# A minibinder on the helical face of a DinB family protein

The starting design is a 65-residue minibinder that lays a three-stranded sheet, a loop and the beginning of a helix against its target, a DinB family protein.

Target sequence: MADLDLKAELLTALRTARAAMLATLDGLSEYDRRRPLTASGTNLLGLVKHLAGLEYGYLGNTFGRDRYASPTWFRGDLSTEIDMWATPDESTEHIAATYRAACTHADATVAALDLDSPGSVAHWDAGHRGTTLGGILVLMVAETARHAGHADILREQIDDLPGAAVPDALRRTVQAAADPFRAPTA

Starting binder sequence: MKKLEVLASDEQDGIYTFALTDGENEMAVVADKDGNIIPNPFPEFEDLVKEYAEQILEIAKEINS

The binder's sheet residues Ala8, Ile15, Thr17, Ala19, Ala28 and Val30 cover a target helix from Ala97 to Ala108, and its Glu26 forms a salt bridge with target Arg65. The binder's loop, from Ile38 to Phe42, follows the earlier turns of that helix and reaches across to target Tyr56 and Ala69 through Pro71. All structures and binding effects described here are computed, and nothing has been measured.

Each candidate carries one swap in the binder and is compared with the incumbent, the best design so far.

## The binder's helix and sheet

The first candidate carries p.Phe45Trp, and the predicted effect is neutral. Phe45, in the binder's helix, rests on target Ala69. With the larger tryptophan ring, the complex has no reliable predicted arrangement, so there are no new contacts to interpret. The starting design remains the incumbent.

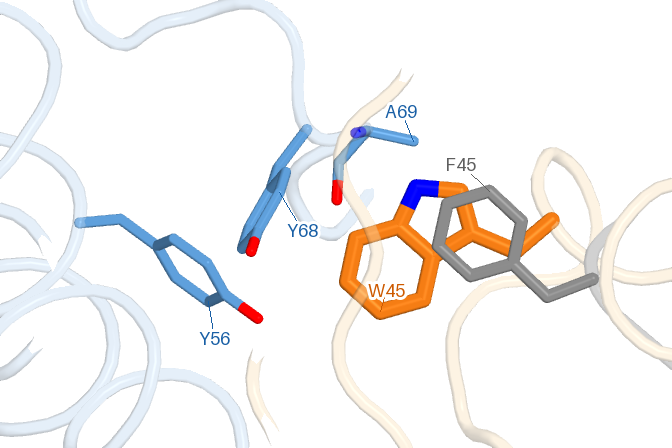
The p.Phe45Trp swap, with the old side chain in gray, the new one in orange, and target Tyr56, Tyr68 and Ala69 in blue. Dashes in these pictures mark polar contacts in a single prediction; the discussion ignores those that don't recur across predictions.

With p.Thr17Met, the design is a poorer predicted binder. Thr17 lies on the second strand against target Arg100 and Thr104, whereas the methionine version cannot be placed with confidence. A short, branched threonine suits a strand, and a long methionine may not fit between sheet and helix.

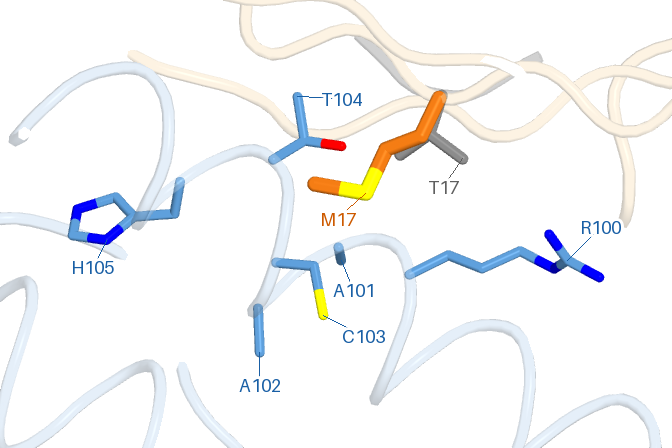
The p.Thr17Met variant laid onto the earlier design's pose, beside target Arg100 through His105.

The swap p.Ala8Gly leaves the design about level by the score. Ala8, on the first strand, touches target Asp107 and Ala108, while glycine only grazes target Thr104. Binder Pro41 also loses target Thr98, and binder Phe42 loses target Tyr56. The contacts do not explain why these losses cost so little, and the incumbent stays.

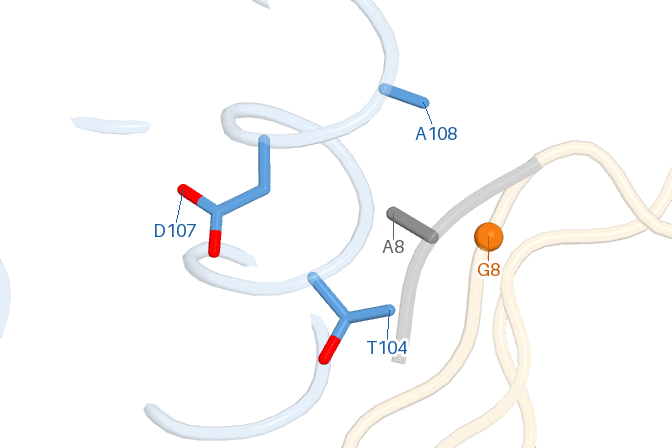
The p.Ala8Gly site with target Thr104, Asp107 and Ala108.

## The loop beside the target helix

For p.Pro41Met, the predicted effect is negative. Pro41 sits in the binder's loop against target His94 and Thr98, and methionine leaves no dependable pose. One possibility is that the loop runs too close to the helix to accommodate a long side chain.

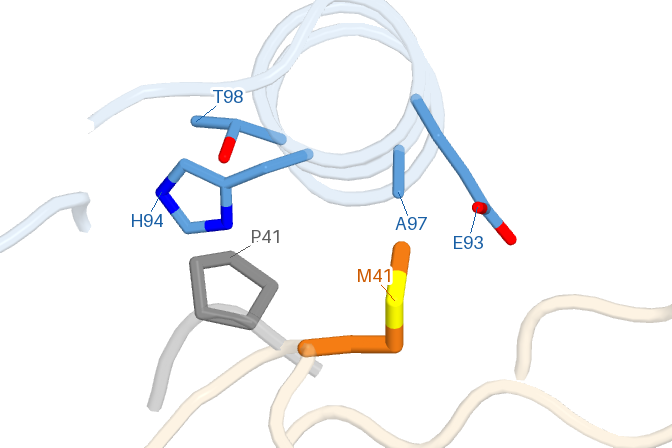
The p.Pro41Met site with target Glu93, His94, Ala97 and Thr98.

At the same position, p.Pro41Gly gives a far better predicted binder and becomes the incumbent. The proline's packing gives way to a hydrogen bond from the glycine backbone to target Thr98. Binder Leu7, Val30 and Asn40 gain contacts with target Ala108, Ala101 and Ala97, respectively. Methionine also restores the backbone NH that proline lacks, so glycine's small size and flexibility are the likelier reasons, perhaps letting the loop settle against the helix.

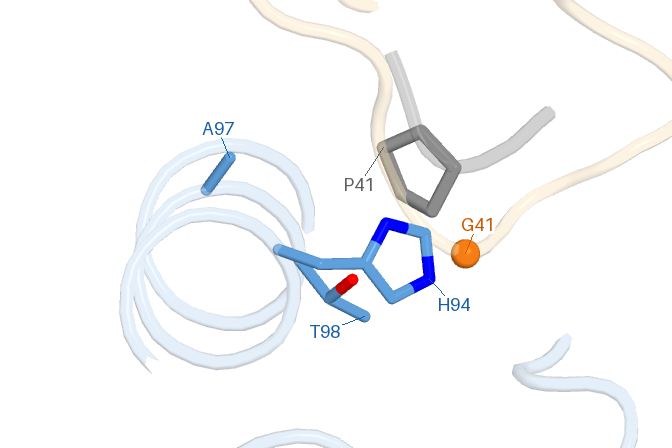
The p.Pro41Gly site with target His94, Ala97 and Thr98.

The candidate with p.Pro39Leu is far inferior by the score. In the incumbent, the backbone of Pro39 hydrogen-bonds to target His94; with leucine, the binder's placement is uncertain. Proline's ring restricts the backbone and may hold this part of the loop in shape for that bond.

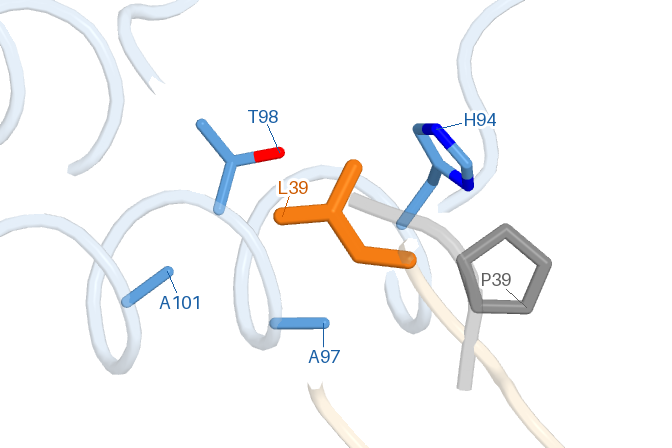
The p.Pro39Leu site with target His94, Ala97, Thr98 and Ala101.

## The outer strands and the loop's side chains

On the first strand, p.Ala8Leu has a strongly negative predicted effect. Alanine's methyl group fits against target Asp107 and Ala108, and no convincing complex emerges with leucine. Since glycine is tolerated in the starting design, excess bulk is a more plausible problem than the loss of alanine's own contacts.

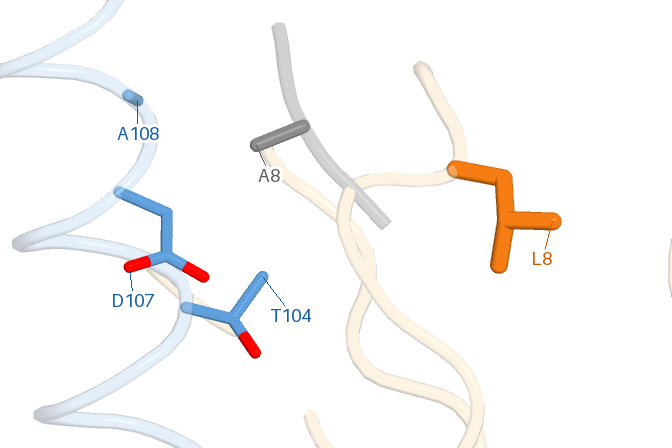
The p.Ala8Leu variant laid onto the earlier design's pose, beside target Thr104, Asp107 and Ala108.

In the loop, p.Phe42Ile makes a poorer predicted binder. The phenyl ring spans target Tyr56, Ala69, Ser70, Pro71, Thr98, Ala101 and Ala102, but isoleucine keeps only Ala69 through Pro71. Binder Gly41 loses its bond to target Thr98, and binder Val30 and Phe45 leave target Arg100 and Ala69, respectively. Hydrophobicity alone seems insufficient where a broad ring can bridge the target's loop and helices.

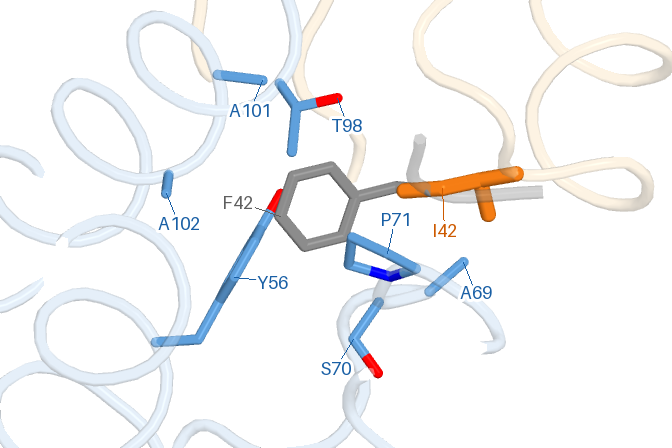
The p.Phe42Ile site with target Tyr56, Ala69 through Pro71, Thr98, Ala101 and Ala102.

By the score, p.Glu26Pro is far inferior to the incumbent. Glu26, on the third strand, pairs with target Arg65, and the proline variant has no trustworthy pose. Proline removes the negative charge and also tends to disrupt strands, and this candidate cannot separate those effects.

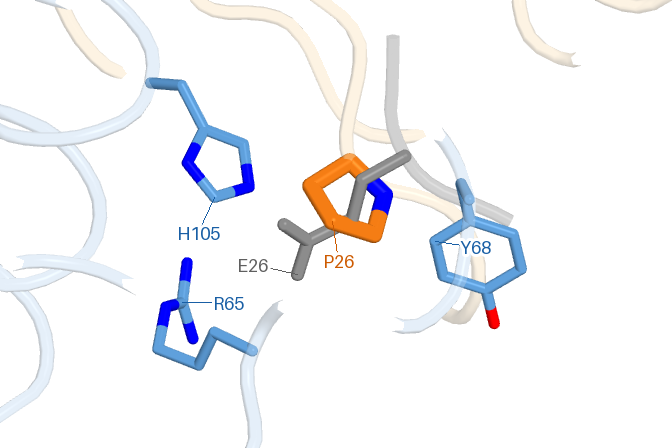
The p.Glu26Pro site with target Arg65, Tyr68 and His105.

The predicted effect of p.Leu7Val is negative. Both side chains reach target Ala108 from the first strand, but contacts shift elsewhere. Binder Gln12 gains a hydrogen bond to the backbone of target Ala19, and binder Glu26 engages target Tyr68. Meanwhile, binder Ala8, Thr17 and Gly41 lose their respective links to target Ala108, Thr104 and Thr98. The shorter valine may seat the sheet less well along the helix.

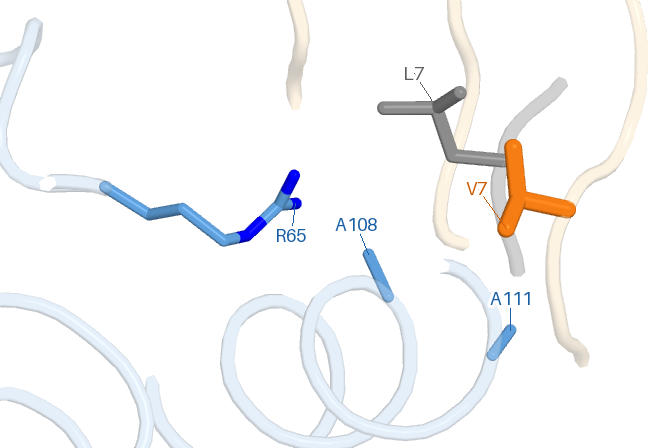
The p.Leu7Val site with target Arg65, Ala108 and Ala111.

Introducing p.Ile38His yields a poorer predicted binder. Ile38, in the loop, leans on target Glu93 and Ala97, while histidine finds no consistent partner. Binder Val30 also loses target Arg100, and binder Asn40 loses target Ala101. The flat, polar ring appears unable to replace isoleucine's nonpolar packing.

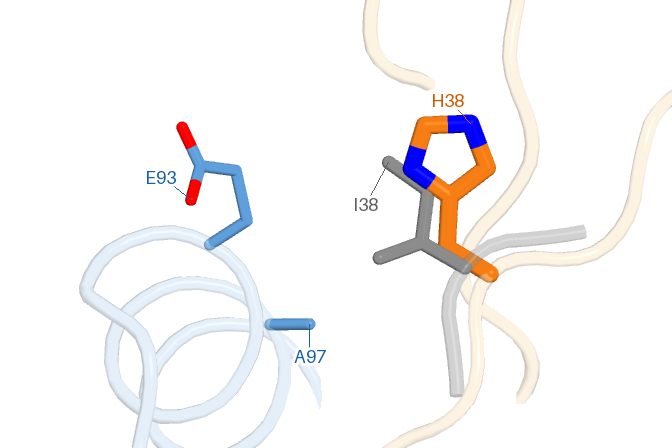
The p.Ile38His site with target Glu93 and Ala97.

## The binder's helix and the target's aromatic residues

Made on the incumbent carrying Gly41, p.Phe45Trp is far superior by the score and is carried forward. Where phenylalanine touches only target Ala69, tryptophan reaches target Tyr56, Tyr68, Ala101 and His105. Binder Glu24 and Asn25 gain hydrogen bonds to target Arg67, and binder Ala19 trades packing against target Thr104 for a backbone hydrogen bond. Binder Ala8 loses target Ala108, and binder Gly41 loses its bond to target Thr98.

The larger indole ring plausibly fills this aromatic patch better. The same swap is neutral in the starting design, which differs only at position 41, so its predicted benefit depends on the glycine.

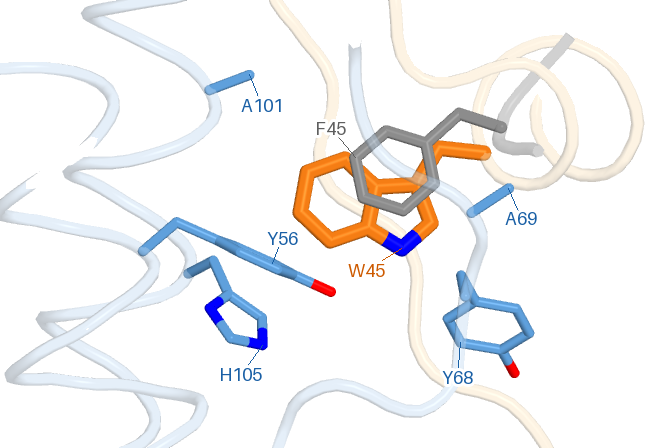
The p.Phe45Trp site with target Tyr56, Tyr68, Ala69, Ala101 and His105.

With p.Trp45Lys, the predicted effect is large and negative. Of tryptophan's partners, lysine retains only target Tyr68. Hydrogen bonds from binder Ala19 and Asn25 disappear, although binder Ala8, Ala19 and Glu26 pick up packing. A slender, charged chain probably cannot cover the surface that the indole does.

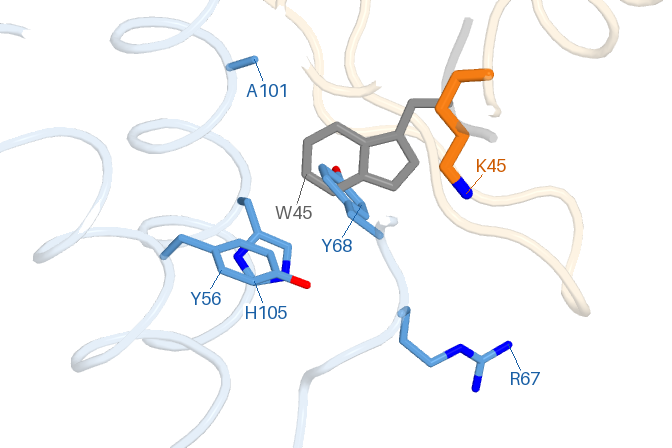
The p.Trp45Lys site with target Tyr56, Arg67, Tyr68, Ala101 and His105.

## Across the interface, from first strand to helix

The candidate carrying p.Ser9Tyr is a much poorer predicted binder. Ser9, on the first strand, hydrogen-bonds through its backbone to target Arg15, and the tyrosine variant cannot be positioned reliably. Tyrosine could in principle make the same backbone bond, so the contacts leave this result unexplained.

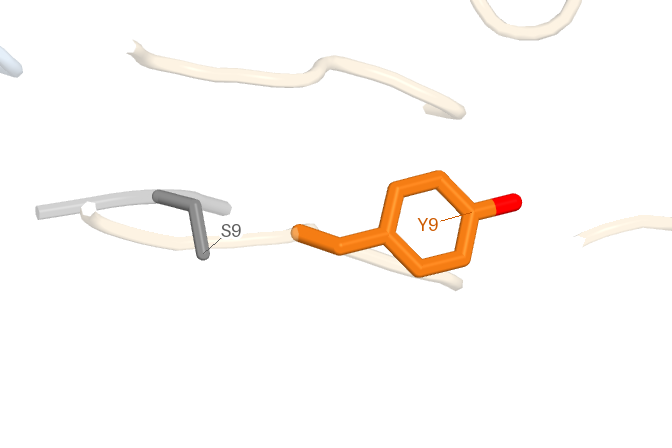
The p.Ser9Tyr variant laid onto the earlier design's pose, with no target residue near enough to be drawn.

In the loop, p.Asn40His gives a better predicted binder, which becomes the incumbent. Like asparagine, histidine lies against target Ala97 and Ala101 and makes a backbone hydrogen bond to target Thr98. Elsewhere, binder Glu26 gains a hydrogen bond to target His105, binder Ala8 regains target Ala108, and binder Ala19 returns from hydrogen bonding to packing against target Thr104. With the local partners unchanged, the benefit may come from a small adjustment in how the whole binder sits.

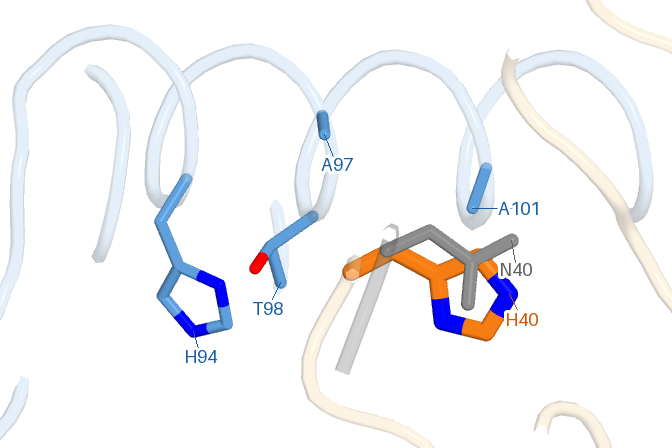
The p.Asn40His site with target His94, Ala97, Thr98 and Ala101.

The reverse swap in the helix, p.Trp45Phe, is far inferior by the score. In this incumbent, Trp45 contacts target Tyr56, Asp66, Ala69, Ala101 and His105 and hydrogen-bonds to Asp66, while phenylalanine touches only target Tyr68. Binder Glu26 exchanges target His105 for Arg67 and Tyr68, and binder Val30 and Ile38 lose target Ala101 and Ala97, respectively. Aromatic character alone seems inadequate, as phenylalanine lacks both the indole's reach and its NH donor.

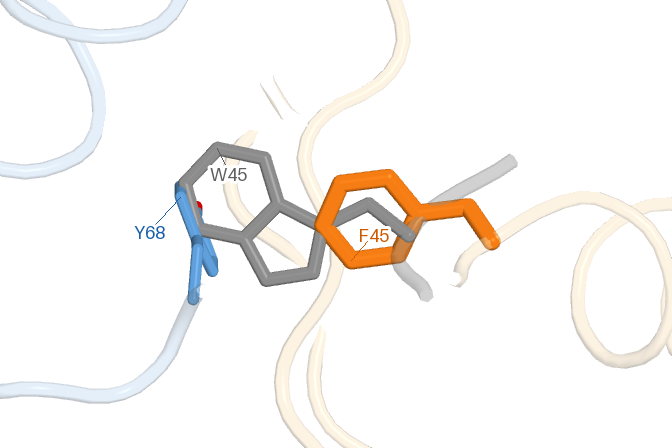
The p.Trp45Phe site with target Tyr68, the old binder laid onto the new pose.

## The whole interface

The best design overall carries p.Pro41Gly, p.Phe45Trp and p.Asn40His. It is a far better predicted binder than the starting design, and its interface is modelled with confidence.

Final binder sequence: MKKLEVLASDEQDGIYTFALTDGENEMAVVADKDGNIIPHGFPEWEDLVKEYAEQILEIAKEINS

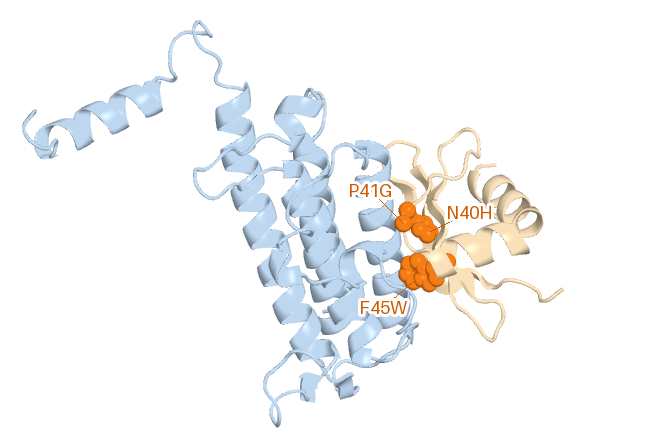
The final complex, with the target in pale blue, the binder in pale orange, and side chains that differ from the start as orange spheres.

The predictions favor a binder with large aromatic side chains between the target's central contact helix and its loop around Ala69. Binder position 42 does better with phenylalanine than isoleucine, and position 45 does much better with tryptophan than phenylalanine or lysine, provided position 41 is glycine. In the final model, that glycine makes a backbone-to-backbone hydrogen bond with target Thr72. The rest of the binder's loop favors nonpolar Ile38, rigid Pro39 and histidine over asparagine at position 40.

On the binder's sheet, the predictions favor compact residues facing the helix, such as Ala8 and Thr17, with leucine kept at position 7 and serine at position 9. Salt bridges border this packing, from binder Asp10, Glu26 and Glu44 to target Arg15, Arg65 and Arg75, respectively, although no swap isolates their value. The changes to avoid, as modelled, are added bulk at binder positions 8, 9, 17 and 41, proline at 26, leucine at 39, histidine at 38, and smaller side chains at 7, 42 and 45.